The target is a transglycosylase SLT domain-containing protein from Enterobacteriaceae, possibly a single domain of it, and the binder is an 80-residue miniprotein.

Target sequence: MEVSRELSIDPNYIMACIALETGKTFRTDIKNPGSSATGLIQFMDDTAKDLGTTTRQLRAMNHVEQMEYVKRYFKMQADNVGVSTEQWTLEDVYYSIFRPKTILLGPNDVVYQRSDGDYYSKNQYHDRNSDWKITKNEIAENIRINYNLGIPEAG

Starting binder sequence: DRPRRPRVRKSPDGTYELANGVRITRLPDGRLRIEHKGEVFEVLSVDSSEPYLLVALLVFAAMHGVDDFADFVYEFLESQ

Structure prediction before any mutation:
């Protein structure tokens, strides 16, 4: 019971992240052609293994089945990071999917730089000032944009 | 207690009541408001596609510990 309260994440933050990860399709079978990333939160092979499954199995799941693994994922990463999910911002939910320990960094701390090889080059679009460094705050910009686009215009 | 037949009931005010105690209301702007035992989730988008609605309902269930919600979610979607 205590674990379920540790996942008091704003559901709209999760919806915004899933929208970004799936290209707004919300389908369980979306696969990144350039990596193993699969499904609602683009599970990687190593992540799937840690959760007791495979990306192939995840891709075959319906929404009900795969959502159980999404829930387990956030529980696992909350434990890894050591910050209560009640404290997670929209950006923190995204960091937990992207690279969980990023939650603990300061906004200008470097997450990837050119010497990190493929980790940097695959994420180079986040390097907004082209200084060969990707900072925590730079990573969060796309999720902020996506979340704001999802908010109704009414007021 | 109410009979379980049907699993989803629509009130005169437009609120859908599920037999598990979940209440779903379409707001005037088309967004959904999902409520269970005092926990409330107002979905920010007016997206009505089935994958979107499925995920919204399941995310609510996952975050608030609503057991057996999967059985009701498809019946609700079919009523839409």
């Amino acid at each position: 019971m205590e674990v379920s309260r540790e996942l008091s994440i704003d559901p709209n933050y999760i919806m915004a992240c899933i929208a970004l990860e799936t290209g707004k399709t919300f389908r369980t079978d979306i696969k990144n052609p350039g990596s193993s990333a699969t499904g609602l939160i683009q599970f990687m092979d190593d992540t799937a293994k840690d959760l007791g499954t495979t990306t192939r199995q995840l891709r075959a799941m319906n929404h009900v089945e795969q959502m159980e693994y999404v829930k387990r994922y956030f529980k696992m990463q909350a434990d890894n990071v050591g910050v209560s999910t009640e404290q997670w911002t929209l950006e923190d939910v995204y960091y937990s999917i992207f690279r969980p320990k990023t939650i603990l960094l300061g906004p200008n701390d470097v997450v990837y730089q050119r010497s990190d090889g493929d980790y940097y080059s695959k994420n180079q679009y986040h390097d907004r000032n082209s200084d060969w460094k990707i900072t925590k705050n730079e990573i969060a910009e796309n999720i902020r944009i996506n979340y704001n686009l999802g908010i109704p215009e009414a007021g | 207690d109410r009979p379980r037949r049907p699993r989803v009931r629509k009130s005169p005010d437009g609120t859908y009541e599920l037999a598990n105690g979940v209440r779903i209301t379409r707001l005037p702007d088309g967004r959904l408001r999902i409520e269970h035992k005092g926990e409330v989730f107002e979905v920010l988008s007016v997206d009505s596609s089935e994958p979107y609605l499925l995920v919204a309902l399941l995310v609510f269930a996952a975050m608030h510990g609503v057991d057996d919600f999967a059985d009701f979610v498809y019946e609700f979607l079919e009523s839409q």

The site is largely nonpolar. The binder's first helix lies across target residues I14, M15, I18, F26, H63, V64 and M67, while a strand and the following loop pass target P11, N12 and Y147. All structures and outcomes here are computed, with no assay behind them. Each mutant is compared with the parent sequence, the best design up to that point.

The first mutant combines E42A, L44V, V55Q and L58E, and predicted affinity falls sharply. The binder adopts a different pose. Position 42 loses its backbone hydrogen bond to target N12, Q55 leaves target M15 and I18, and E58 keeps target H63 but loses V64 and M67. Polar side chains at 55 and 58 are probably costly to bury against this greasy surface.

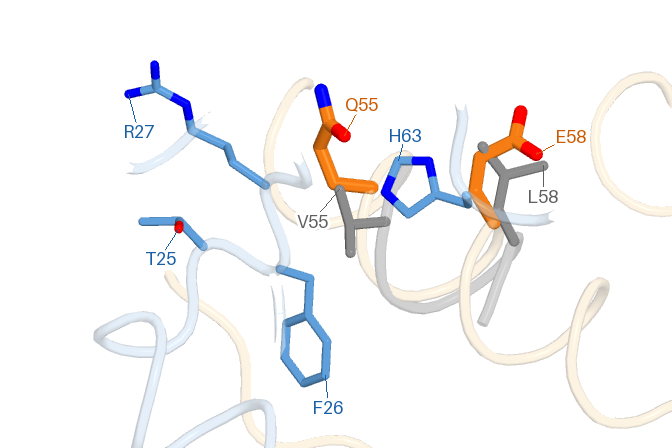
V55Q and L58E near target F26, R27 and H63, with the old binder laid onto the new pose (old side chains gray, new ones orange, target residues blue). Throughout, dashed lines are the polar contacts of just the one model drawn; the text counts only contacts that most of the models share.

The binder bearing R31H, F41Y, L58K and V59P is predicted to engage the target far less tightly than the parent sequence does. No reliable pose emerges. Binder V59 normally sits among target P11, I14, M15 and M67, and proline, lacking a backbone NH, may disrupt the helix there. K58 also brings charge to a nonpolar contact.

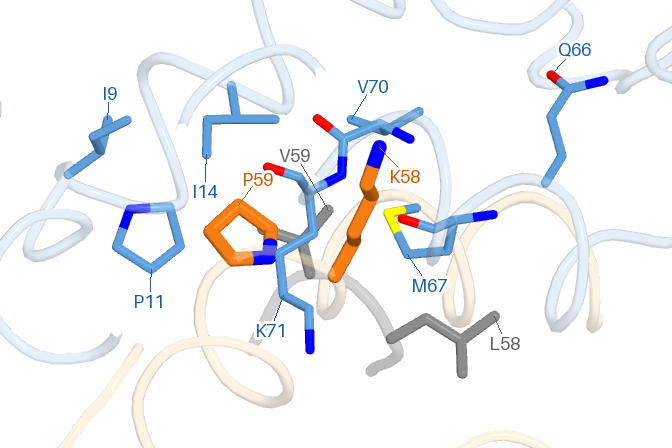
L58K and V59P laid onto the parent pose, near target P11, I14 and M67.

With E42A, L44I, V55L and A62V, the modelled mutant looks like a much worse binder. It cannot be placed with confidence, although the last three substitutions stay aliphatic. Binder V55 fits against target M15, I18 and F26, and A62 against target K71, so altered shape or bulk may matter, but the cause is unresolved.

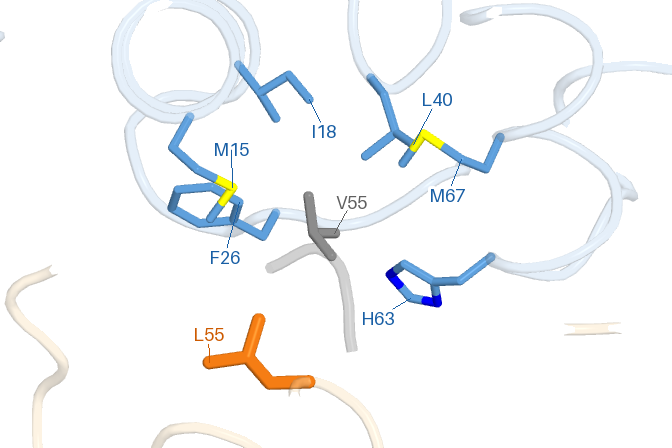
V55L laid onto the parent pose, near target M15, I18 and F26.

Combining L44K, M63I and G65D gives a gain in predicted affinity, and this mutant becomes the parent sequence. In the binder's loop, K44 keeps leucine's contacts with target N12 and Y147, adds a backbone hydrogen bond to N12 and reaches G150 and I151. I63 still touches target L7 and I14, though no longer I9. Where glycine had no lasting contact, D65 forms a salt bridge with target K71. The new polar interactions plausibly help, though their shares cannot be separated.

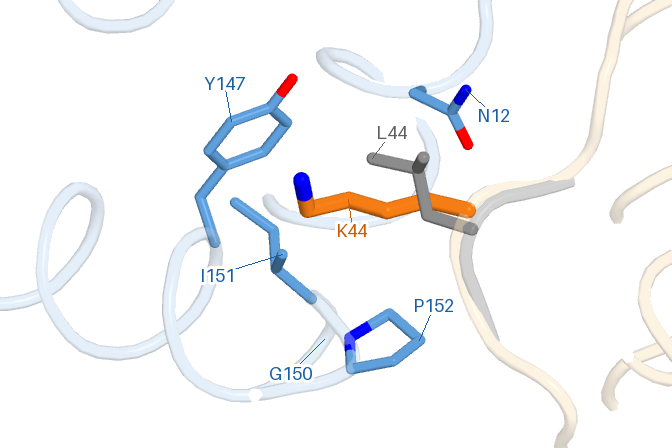
L44K beside target N12, Y147, G150 and I151.

The binder carrying F41I, V59Q and D65G is expected to bind far less tightly, and has no dependable pose. These substitutions remove the aromatic ring that rests on target P11 and N12, put an amide into the nonpolar cluster around target I14 and M15, and take away the acid paired with target K71. Any of them could contribute.

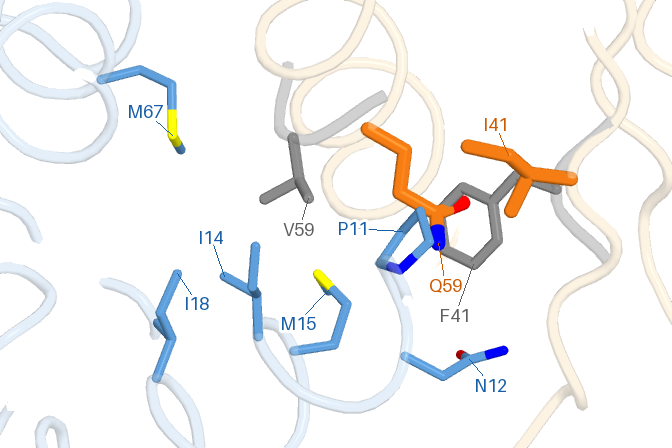
V59Q and F41I laid onto the parent pose, near target P11, N12, I14 and M15.

The E39A, F41H, P51K and L54F mutant looks far weaker in the prediction, with its placement uncertain. Binder E39 has no stable contact to lose, and P51 only grazes target T25 and F26. Likelier causes are the more polar ring at 41 or the bulkier one at 54, where leucine lies against target H63.

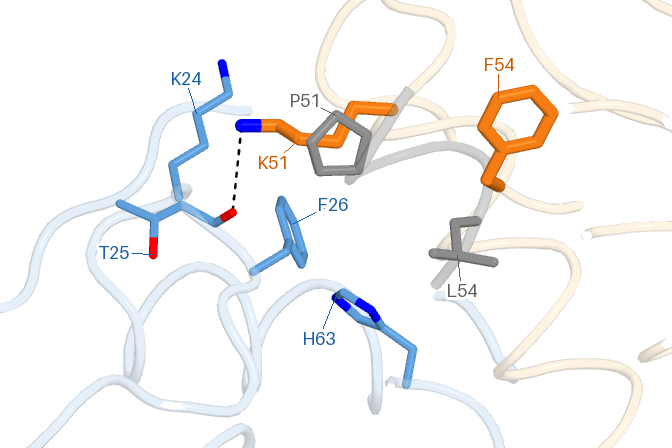
P51K and L54F near target T25, F26 and H63.

For E39N, K44R, V55A and D65F, the result is a large loss of predicted affinity. No convincing complex forms. Arginine preserves the charge at 44, but alanine offers less surface to target M15, I18 and F26, and phenylalanine cannot make a salt bridge with target K71.

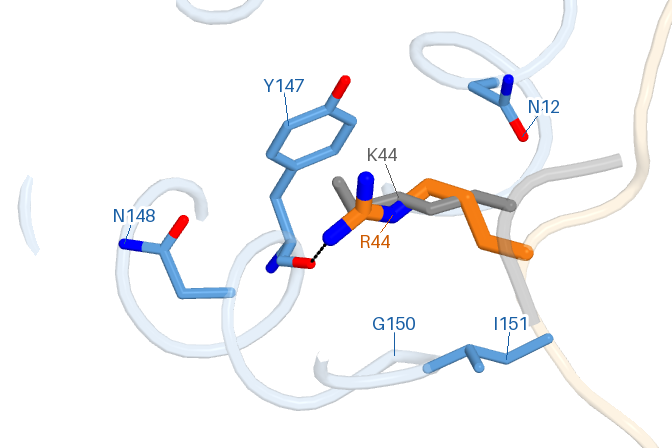
K44R beside target N12, Y147 and I151.

A binder with F41A, K44R, L54K and A70I is modelled as engaging far less tightly, again without a trustworthy pose. A41 gives up the ring on target P11, K54 puts a charge by target H63, and I70 adds bulk where the second helix meets target V64. K44R recurs, but its companions prevent a verdict on arginine itself.

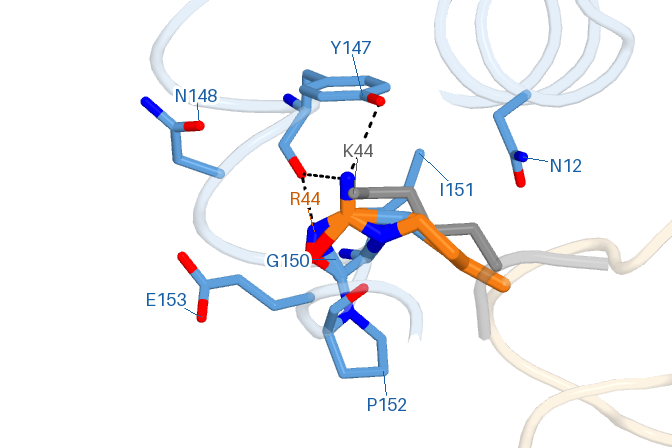
K44R with target N12, Y147, P152 and E153.

The mutant with F41V, V55F, I63V and A70G looks, by prediction, like a much poorer binder. F55 keeps valine's partners and extends to target L40, H63 and M67, while binder Y52 picks up target I151. However, V41 loses target N12, V63 loses target I14, and G70 lets go of target V64. Binder K44 and L58 also slip from target I151 and M67, respectively. These scattered losses may outweigh the wider reach at 55, or the rigid ring may fit awkwardly.

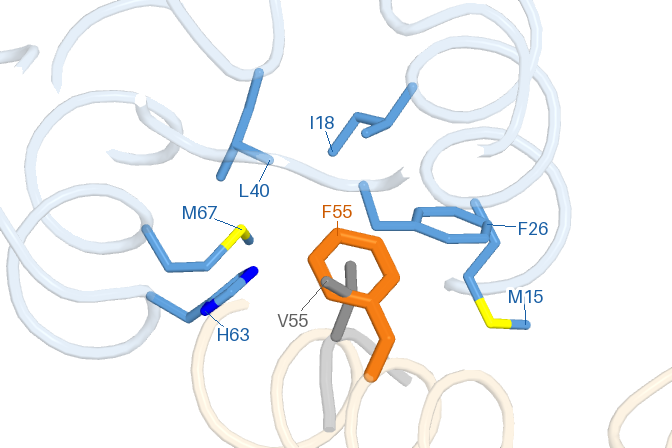
V55F among target M15, I18, F26, L40, H63 and M67.

Together, K44S, V55M, L58F and V59W bring a steep drop in predicted affinity, leaving the pose undetermined. Three helix positions facing the target grow at once, which may overcrowd the surface around target M15, H63 and M67. Serine at 44 is also probably too short to reproduce lysine's packing on target Y147.

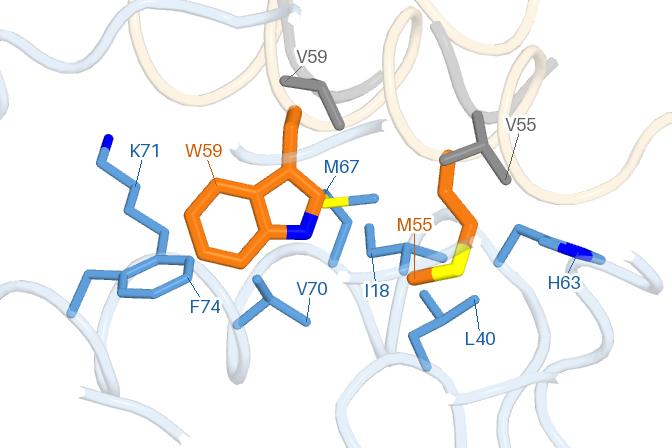
V59W and V55M laid onto the parent pose, near target I18, H63 and M67.

The binder bearing F41I, K44T, L58D and I63W is computed to hold the target far less tightly. It finds no credible pose. D58 replaces the leucine that covers target V64 and M67 with a charge, and W63 may be too large for isoleucine's place beside target L7 and I14. The side chains at 41 and 44 shrink as well.

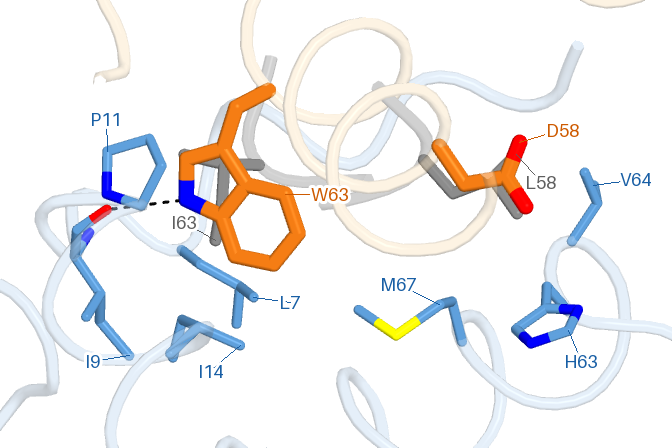
I63W and L58D near target L7, I14, V64 and M67.

The modelled F41I, E42L, I63A and A70V mutant looks much worse than the parent sequence and lacks a reliable placement. A63 probably leaves space beside target L7 and I14, while V70 may crowd target V64. Binder E42 meets target N12 through a backbone hydrogen bond, so the effect of leucine there is hard to infer. Once again, the ring at 41 is absent.

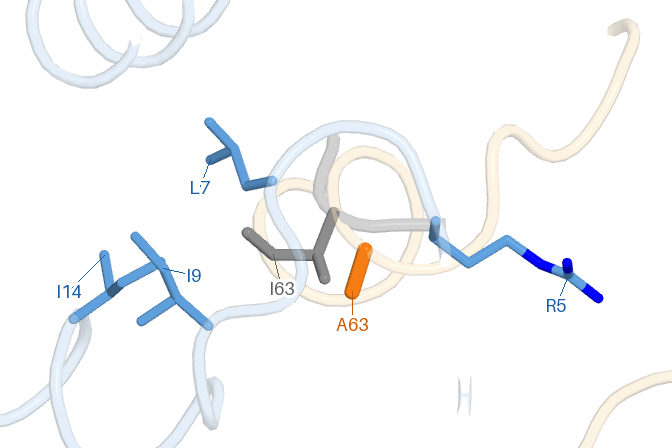
I63A near target R5, L7, I9 and I14.

The set E39K, V55M, L58A and V73I raises predicted affinity and is carried into the new parent sequence. K39 forms a salt bridge with target E6, an acid that glutamate would tend to repel. M55 retains target M15, I18 and F26 and reaches L40, H63 and M67. A58 withdraws from target M67 but keeps H63 and V64, and I73 just brushes V64.

Elsewhere, binder I63 gains a backbone-to-backbone hydrogen bond with target L7, D65 touches target R5, A62 shifts its packing from target K71 to M67, and Y74 leaves target V64. V55M fared badly alongside L58F and V59W, so the flexible methionine may need the room that smaller neighbours leave.

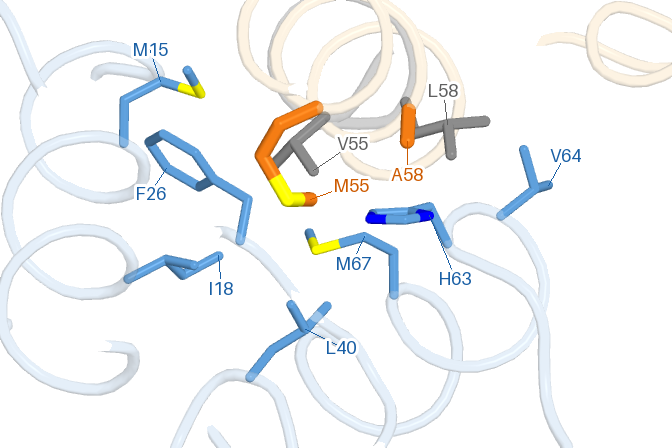
V55M and L58A against target M15, I18, F26, H63, V64 and M67.

With K44P, Y52L, I63F and F72M, the binder is predicted to engage far less tightly. The pose shifts. P44 trades target N12 and Y147 for E153, and L52 keeps target F26 but loses M15. F63 reaches target F74, its backbone hydrogen bond moving from target L7 to R5, while position 72 stays off the interface. Binder F41 and E42 also lose target N12, and the K39 salt bridge breaks, suggesting that the whole strand is displaced.

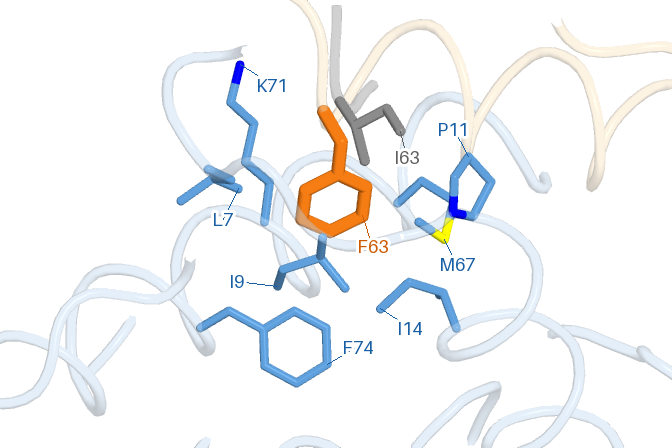
I63F near target L7, I14 and F74.

The V22T, V46A, V66I and D71E mutant looks like a better binder in the prediction, and takes over as the parent sequence. None of these positions makes a lasting contact with the target before or after, so the contacts do not explain the gain. An effect on the binder's own fold is possible.

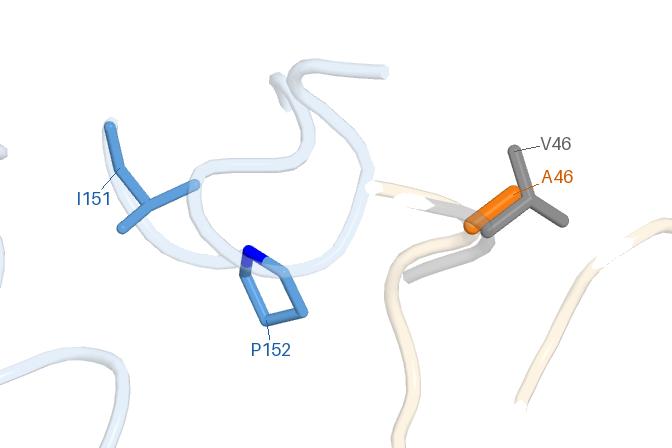
V46A near target I151 and P152.

Introducing A46V, Y52M, A70K and I73D lowers predicted affinity. The restored V46 skims target G150 and P152, M52 keeps tyrosine's contacts with target M15 and F26, and binder A58 gains target M67. Neither K70 nor D73 stays in touch with target V64, whose nonpolar side chain is probably a poor partner for these charges.

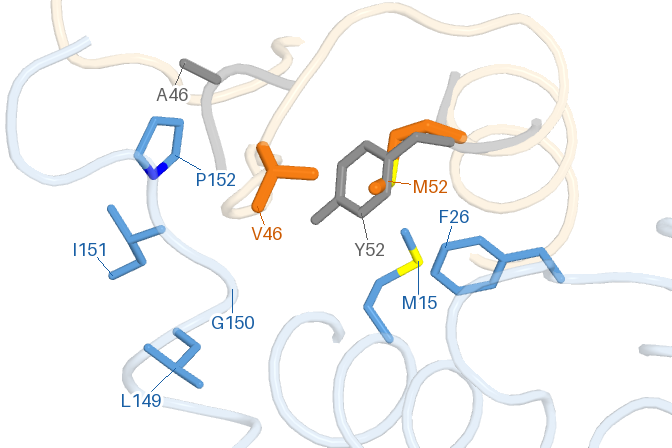
Y52M and A46V near target M15, F26, G150 and P152.

The binder bearing S45Y, Y52W, I63T and Y74H is expected to engage the target far less tightly, and its pose moves. Y45 reaches target M15, A19 and G150, where serine only skirted G150 and I151, while W52 loses M15. The smaller, polar T63 keeps target P11 but loses L7 and I14, along with the backbone hydrogen bond. H74 gives up a faint contact with target N62. Although binder I73 settles on target V64, both A62 and D65 lose their polar links to target K71. Added bulk near target M15 may be pushing the helix out of place.

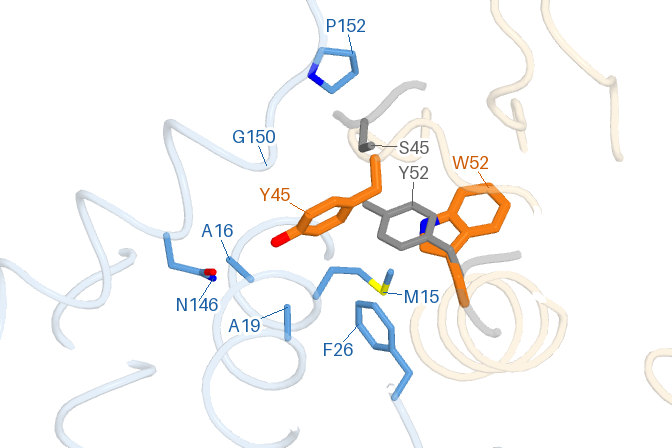
S45Y and Y52W near target M15, A19, F26 and G150.

The best design overall is the mutant that introduces V22T, V46A, V66I and D71E, on top of L44K, M63I, G65D, E39K, V55M, L58A and V73I. Its modelled interface is confident, and it is predicted to bind far better than the starting design.

Final binder sequence: DRPRRPRVRKSPDGTYELANGTRITRLPDGRLRIEHKGKVFEVKSADSSEPYLLMALAVFAAIHDIDDFAEFIYEFLESQ

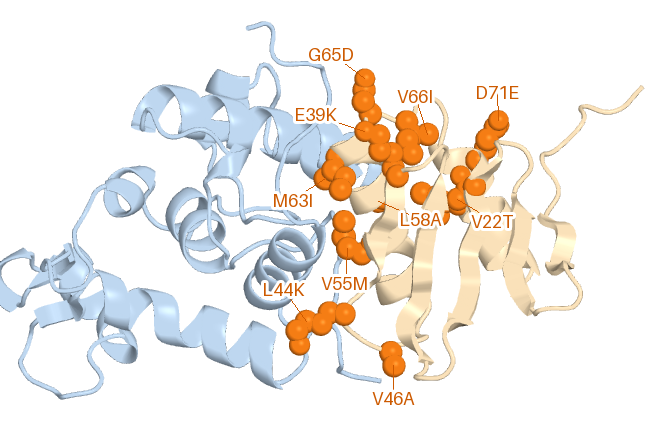
The final complex, with the target pale blue, the binder pale orange and side chains that differ from the start as orange spheres.

No substitution is tested alone, so these preferences are inferences from combinations. The predictions favor a helix with a closely fitted nonpolar face: binder Y52 on target M15 and F26, L54 on target H63, a flexible M55 beside a small A58, V59 among target P11, I14, M15 and M67, and I63 on target L7 and I14. Alanines at binder 56, 62 and 70 complete the packing. Along the strand and loop, they favor F41 on target P11, with backbone hydrogen bonds from E42 and K44 to target N12. At the rim, they favor complementary charges, with binder K39 facing target E6 and binder D65 facing target R5 and K71.

They disfavor combinations that replace binder F41, put charge at 54, 58 or 70, put proline or a polar group at 59, move away from isoleucine at 63, or enlarge several neighbouring helix side chains at once.